The starting design was a 124-residue nanobody (VHH) directed at a YlbF family regulator from an Oscillospiraceae bacterium, possibly just one domain of that protein. Every structure and binding outcome here came from prediction, and none was measured in an assay.

Target sequence: MNNMENILKKAHELGELLAESTELAEFQEMETAFFSDEDAQAAVAEYEKKSAELSKEMHSTAMTAEKLESFRQKMNENMAELTKNATAKAYLEAKSKFNRIITQVNEIIGYHIRGEEAGGCSGNCSGCSGCH

Starting nanobody: QVQLQESGGGLVQAGGSLRLSCATSTHTFGSLVFAWFRQAPGKEREFVAVLIVRDGYTDYANSVKNRFTISRDNAKNTVYLQMNSLKPEDTAVYYCAAFDINTPETGGPSEMNWGQGTQVTVSS

Predicted starting complex, target first:
């Protein structure tokens, strides 16, 4: 098997493992429940709307320590309101759990492609020869 | 919890430059809000700069605007503060702070996490 054929074989094996994972199954189940639940959809839409309003507020006046803490608190309240809807909460949790797996897979691939151990340090790292 | 490690402080003459670094070990760098604060002896901790990683928004205290630049390197999960045209008034301990906007396991944004601080001393 040439190198390209082996790469594609491994990609298929990875895809099959992901497709069989309990994390994907839970995400798909919660996604189905979410798209059947108008109240959950409205809760997410309101969360996104409020988040956008808070972001605009951040851009509209000069930053202070008090404004930054107020932003953090308001975002926390926005998330708390969203998670009162059990379907929305379950959907977001399952989505986050599966996305973490995908992120980890991509980080492993990226590590090997970039050769981080062989990569140089920017001038910002202590001990540039061992940039960790 | 977001762990923060600062570096780059030191002694520099007025008019000089320093670059501070704030490294973090997290899978959620893209949802972080970073801020730099500083505290001079006998004074309250004051805001210096902010970066919202998600949308790239930055802002600065008026006292450092146009002299300091906050930036990031997503591949290294690191935020920087480039400090140019330093003045004796910039002498302080500089703190990196961060929180995660979106922490599903905790149901909301994380607490504000603080680094240990790095001393910057600007001599005249």
């Amino acid at each position: 098997m040439n190198n390209m054929e082996n790469i594609l074989k491994k990609a298929h094996e990875l895809g099959e493992l992901l497709a069989e994972s309990t994390e994907l199954a839970e995400f798909q189940e919660m996604e189905t429940a979410f798209f059947s639940d108008e109240d959950a959809q409205a809760a997410v839409a309101e969360y996104e709307k409020k988040s956008a309003e808070l972001s605009k507020e951040m851009h509209s006046t000069a930053m202070t320590a008090e404004k930054l803490e107020s932003f953090r608190q308001k975002m926390n309240e926005n998330m708390a309101e969203l998670t009162k809807n059990a379907t929305a909460k379950a959907y977001l949790e399952a989505k986050s759990k599966f996305n973490r797996i995908i992120t980890q897979v991509n980080e492993i691939i990226g590590y090997h492609i970039r050769g981080e151990e062989a990569g140089g340090c920017s001038g910002n790292c202590s001990g540039c020869s061992g940039c960790h | 919890q977001v762990q923060l490690q600062e570096s780059g402080g030191g002694l520099v003459q007025a008019g000089g430059s320093l670059r501070l670094s704030c490294a973090t070990s997290t899978h959620t760098f893209g949802s972080l809000v970073f801020a730099w604060f500083r505290q001079a002896p006998g004074k309250e901790r004051e805001f210096v700069a902010v970066l919202i990683v998600r949308d790239g928004y930055t802002d600065y205290a008026n006292s450092v605007k146009n002299r300091f630049t906050i930036s990031r390197d997503n591949a290294k999960n690191t935020v920087y503060l480039q400090m140019n045209s330093l003045k004796p008034e910039d002498t302080a301990v500089y703190y990196c702070a961060a929180f995660d906007i979106n922490t599903p396991e905790t149901g909301g944004p994380s607490e504000m996490n603080w680094g240990q601080g790095t001393q910057v001393t600007v001599s005249s």

Residues are numbered sequentially along each chain, without an antibody numbering scheme. The nanobody sat against a largely helical surface and an adjoining loop. Its framework residue F37 rested on target A65 and L68, and framework F47 on target M63, T64 and A65. From CDR2, V50 and D59 met target M63, I52 met M58, and Y57 met M58 and H59. From CDR3, F99 lay across target L68, F71 and R72, M112 touched L68, P109 and S110 reached N76 and R72 respectively, and E105 formed a salt bridge with R100.

All substitutions were in the binder. Each mutant was built on, and compared with, the best design so far, called the incumbent.

In the D55H+M112Y mutant, the predicted hold on the target was weaker. Binder position 55, in CDR2, was peripheral, grazing target H59 before and S55 afterward. In CDR3, the tyrosine leaned on target R72 where methionine had packed on L68, and binder V50 reached L68 as the pose shifted. A rigid ring may fit beside that leucine less well than a flexible chain, though the two substitutions could not be separated.

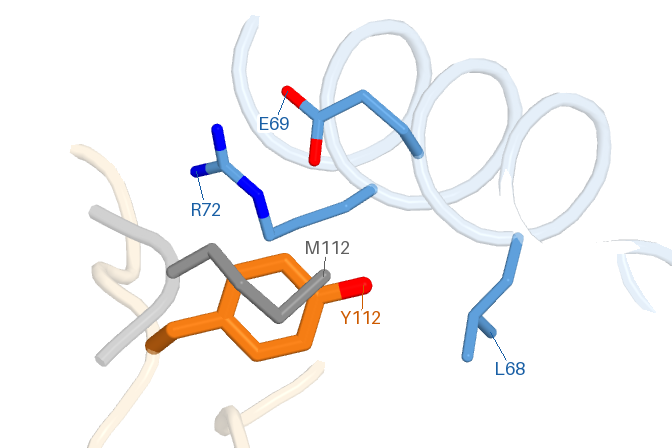
M112Y beside target L68, E69 and R72, with the old side chain gray, the new one orange and target residues blue. Throughout, dashed lines are the polar contacts of just the one model drawn; the text counts only contacts that most of the models share.

Against the target, F99D+G108E was predicted to perform worse than the incumbent. The aspartate formed a salt bridge with target R72 but gave up the phenylalanine's packing on L68 and F71. Nearby in CDR3, G108 had brushed target M79, and the glutamate found no lasting partner. An exposed ion pair was probably poor compensation for lost hydrophobic contact, although G108E may have contributed.

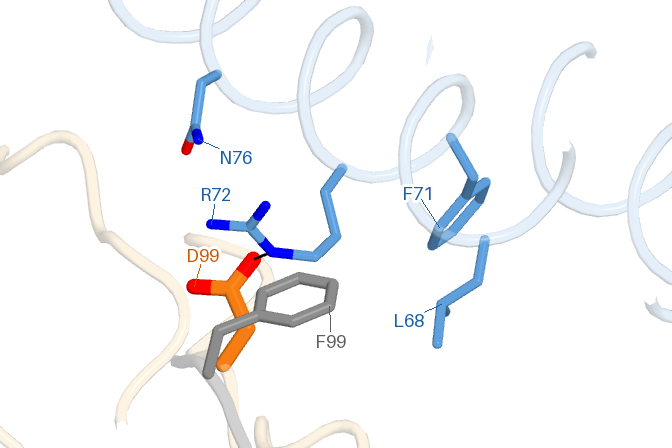
F99D with target L68, F71, R72 and N76.

My read on F99Y was probably no real difference in predicted affinity. The tyrosine still packed on target L68 and R72, though no longer on F71. Together with the aspartate result, this suggested that an aromatic ring covering L68 mattered more than the F71 contact itself.

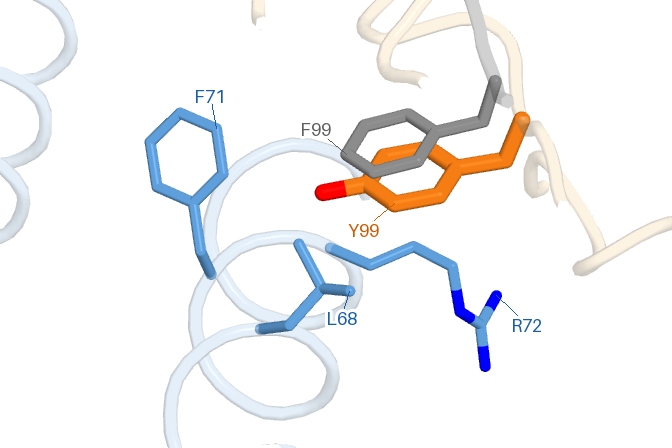
F99Y with target L68, F71 and R72.

The modelled binding of Y57H+E105Q paralleled the incumbent's. The histidine kept a ring against target H59 and hydrogen-bonded to it, replacing the tyrosine's bond to the M58 backbone. The neutral glutamine lost the salt bridge to target R100 and only skimmed E93, while binder E111 paired with target R72 in the shifted pose. Gains and losses may have cancelled, and the starting design stayed in place.

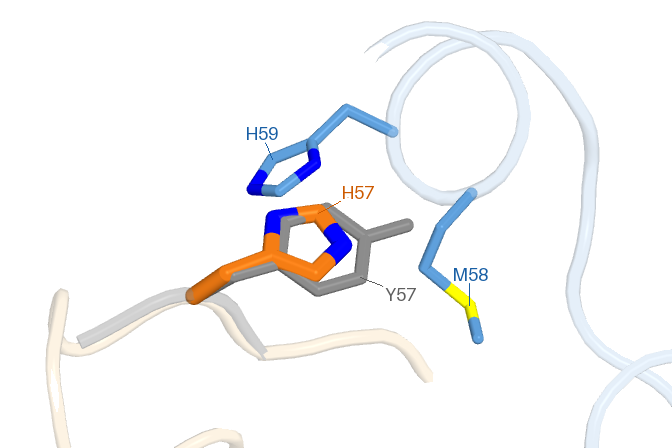
Y57H near target M58 and H59, with the old binder laid onto the new pose.

With D59E+S110L, the computed grip on the target was weaker. The glutamate still lay against target M63 but lost the aspartate's hydrogen bond to its backbone, perhaps because the extra carbon spoiled the geometry. The leucine kept a backbone bond to target R72, added one to N76, and packed on M75 and N76. Meanwhile, binder F47 left target T64 and binder P109 left N76. The new CDR3 contacts did not add up to a better complex.

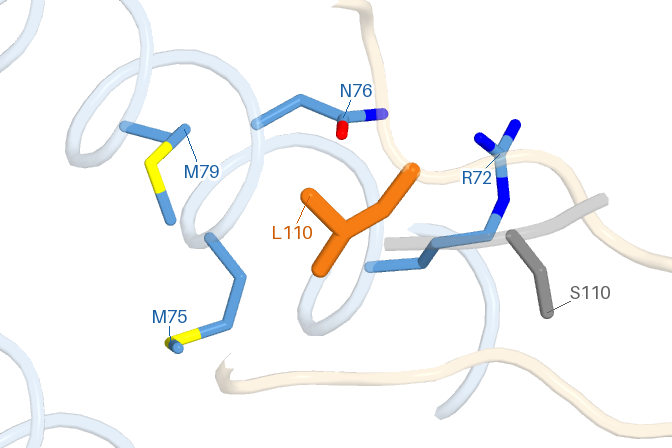
S110L with target R72, M75, N76 and M79.

V33H was predicted to perform worse than the incumbent. This CDR1 valine had sat at the fringe of target L68 and F71, and the mutant could not be placed reliably on the target. A larger, polar ring may have crowded that hydrophobic patch, but there were no dependable contacts to confirm it.

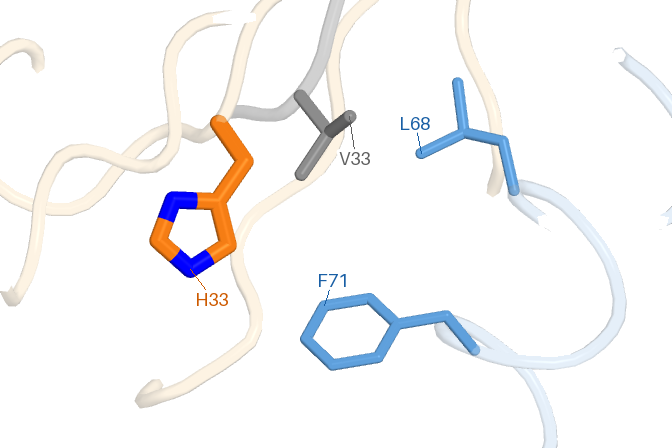
V33H with target L68 and F71.

For D55H+M112Q, my read was a probable large loss in predicted affinity. No trustworthy pose emerged, so neither the light touch of binder 55 on target H59 nor the packing of binder 112 on L68 could be followed. The first mutant had also carried D55H, so the steeper fall pointed to glutamine suiting position 112 less than tyrosine did. That fitted a preference for a hydrophobic side chain there.

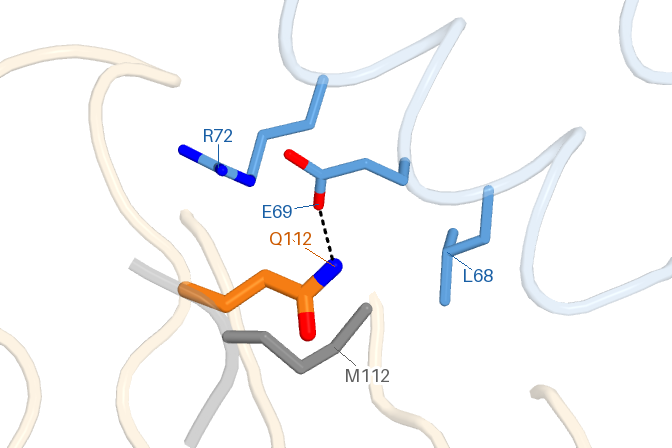
M112Q with target L68, E69 and R72.

In modelled binding, G30S+E111T outperformed the starting design and became the incumbent. Position 30, in CDR1, had no persistent contact with either residue, and position 111, in CDR3, only grazed target R72 before and after. The shifted pose even dropped the contacts of binder F47 with target T64 and binder P109 with N76. The contacts did not explain the gain, which may have involved loop conformation. Both substitutions were carried forward.

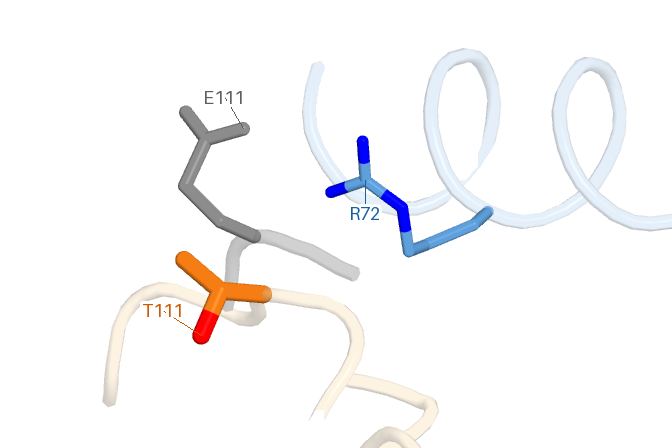
E111T beside target R72.

In the Y57R mutant, the predicted hold was far weaker. The incumbent's tyrosine had packed on target H59, whereas arginine left the complex without a credible pose. Histidine had been tolerated here alongside E105Q, so this site seemed to favor a ring over a long, positively charged chain.

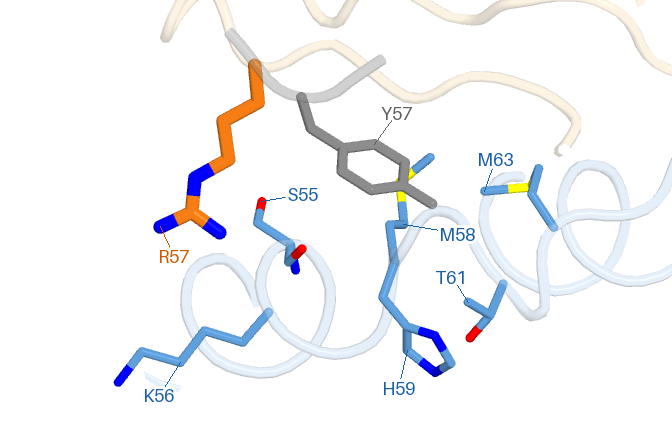
Y57R with target S55, K56, M58, H59, T61 and M63.

Against the target, I52Q+T103G was predicted to perform better than the incumbent. By this stage the CDR2 isoleucine made only slight contact with target M58. Glutamine packed on that methionine and hydrogen-bonded to target S55 and H59, a plausible match for a partly polar helix face. In CDR3, glycine gave up the threonine's faint contacts with target Y47 and M79. Binder Y57 gained packing on target M58, binder N102 bonded to target Y47, and binder E105 packed against R100. Either the new amide or a freer CDR3 could have helped, and both substitutions were kept.

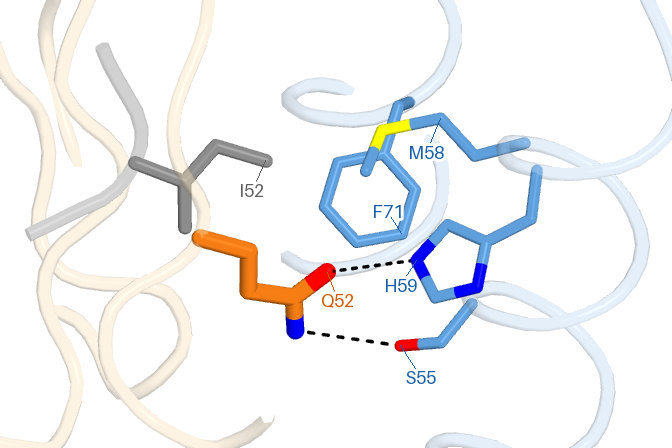
I52Q with target S55, M58, H59 and F71.

My read on P109Q was probably no real change in predicted affinity. The proline, which was back against target N76 in the incumbent, gave way to a glutamine that scarcely reached it. That packing appeared dispensable, and the incumbent was retained.

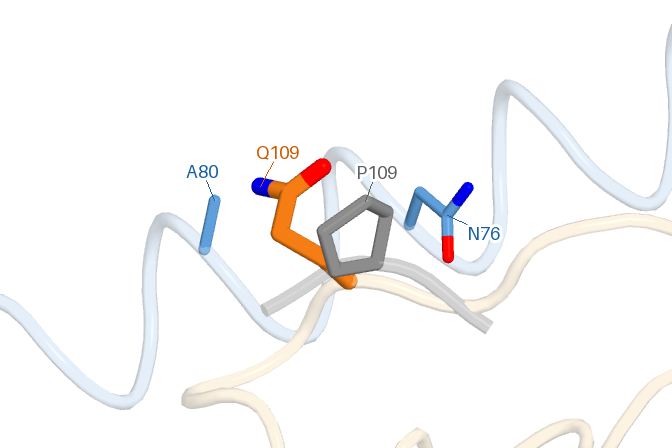
P109Q with target N76 and A80.

The computed binding of I101E surpassed the incumbent's, and this mutant took its place. The CDR3 isoleucine had packed on target F71 and M75, while glutamate kept only M75. As the pose adjusted, binder R54 gained a hydrogen bond to target S55. The gain belonged to this single substitution, but the glutamate formed no salt bridge with the target. Its benefit may have been indirect, through the positioning of CDR2.

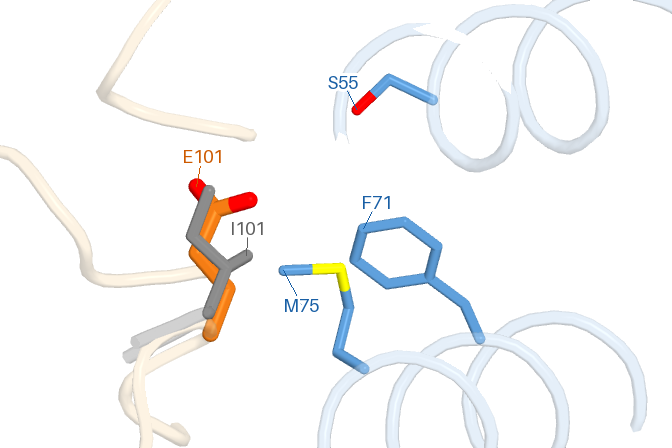
I101E with target S55, F71 and M75.

With D55M+D59S, the modelled hold on the target was weaker. Methionine lost the aspartate's marginal contact with target H59. Serine hardly reached target M63, losing both the packing and the backbone hydrogen bond. Binder Q52 gained packing on target M58, but the E105 salt bridge to target R100 and the P109 contact with N76 disappeared. Both a longer and a shorter residue at binder 59 had now lost the M63 bond, suggesting that aspartate had the appropriate reach, though neither was tried alone.

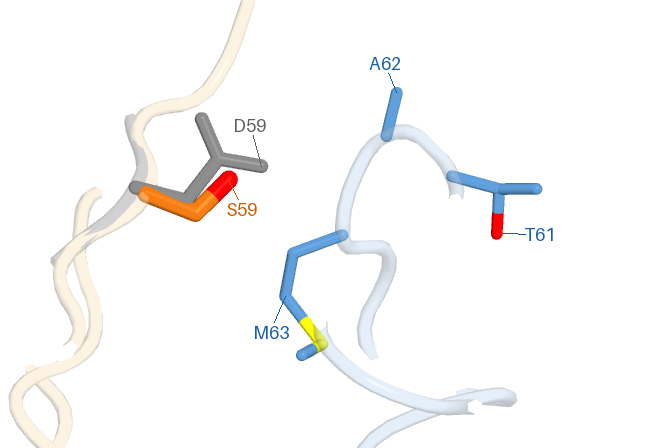
D59S with target T61, A62 and M63.

D55T+P109E was predicted to perform on par with the incumbent and was not adopted. Threonine packed on target H59, which the aspartate had only brushed, while glutamate lost the proline's contact with target N76. This agreed with the earlier tolerance at binder 109, although a small gain and loss could have offset each other.

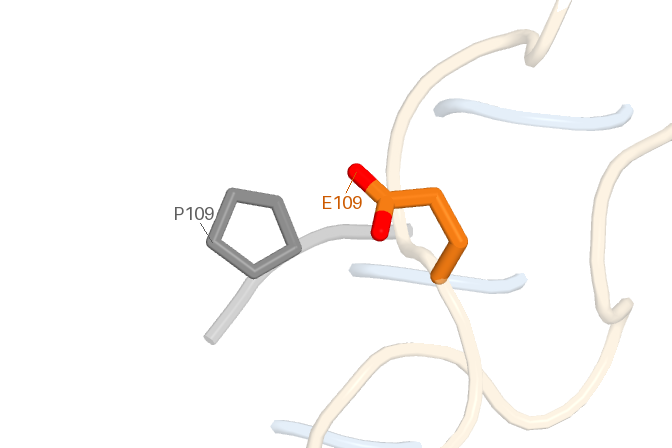
P109E, with the old binder laid onto the new pose and no target residue close enough to be drawn.

For D55T+T111K, my read was probably a large drop in predicted affinity. T55 again packed on target H59, and the lysine, like the threonine it replaced, only grazed target R72. The pose gained contacts at target T64 and M58, but binder H27 left target R100, Q52 lost its bond to target S55, and N102 lost its bond to target Y47. Since D55T had been tolerated with P109E, lysine was the likelier cause. Repulsion from R72 was possible, though the earlier gain on replacing E111 argued against a simple charge rule.

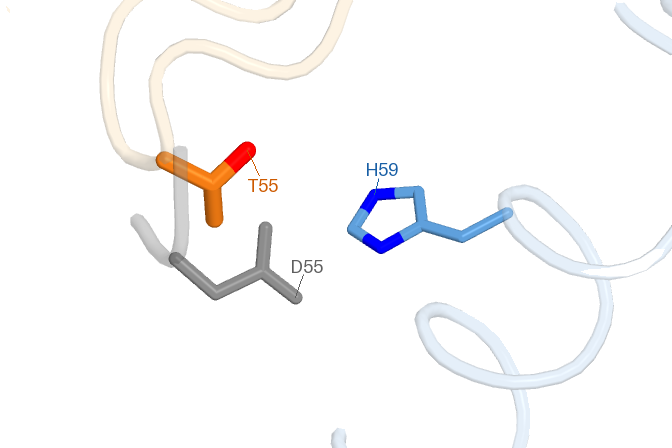
D55T beside target H59.

The best design overall was the I101E mutant, carrying G30S+I52Q+I101E+T103G+E111T relative to the start. It was predicted to bind far better than the starting nanobody, with moderate confidence in the modelled interface.

Final nanobody: QVQLQESGGGLVQAGGSLRLSCATSTHTFSSLVFAWFRQAPGKEREFVAVLQVRDGYTDYANSVKNRFTISRDNAKNTVYLQMNSLKPEDTAVYYCAAFDENGPETGGPSTMNWGQGTQVTVSS

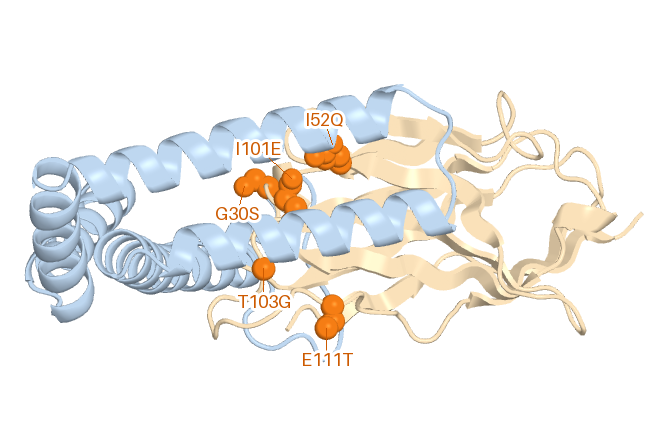
The whole final complex, with the target pale blue, the binder pale orange and side chains that differ from the start as orange spheres.

The predictions favored hydrophobic cover over target M63, A65, L68 and F71, supplied by binder F37, F47, V50, F99 and M112, although the first three were never varied. Binder 99 appeared to need an aromatic ring, 112 did best with methionine, and 33 did better with valine than histidine. Along target S55, M58 and H59, the favored arrangement was glutamine at binder 52, a ring at 57 and a hydrogen bond from R54, with aspartate at 59 reaching the M63 backbone.

Glutamate was preferred to isoleucine at binder 101, beside target M75, while 109 tolerated polar replacements. The final model also placed binder N102 against target Y47, and binder H27 and E105 against target S96 and R100, though their individual worth was not established. The predictions argued against arginine at binder 57, probably lysine at 111, changing the side-chain length at 59, and trading the packing on target L68 for polar or charged groups.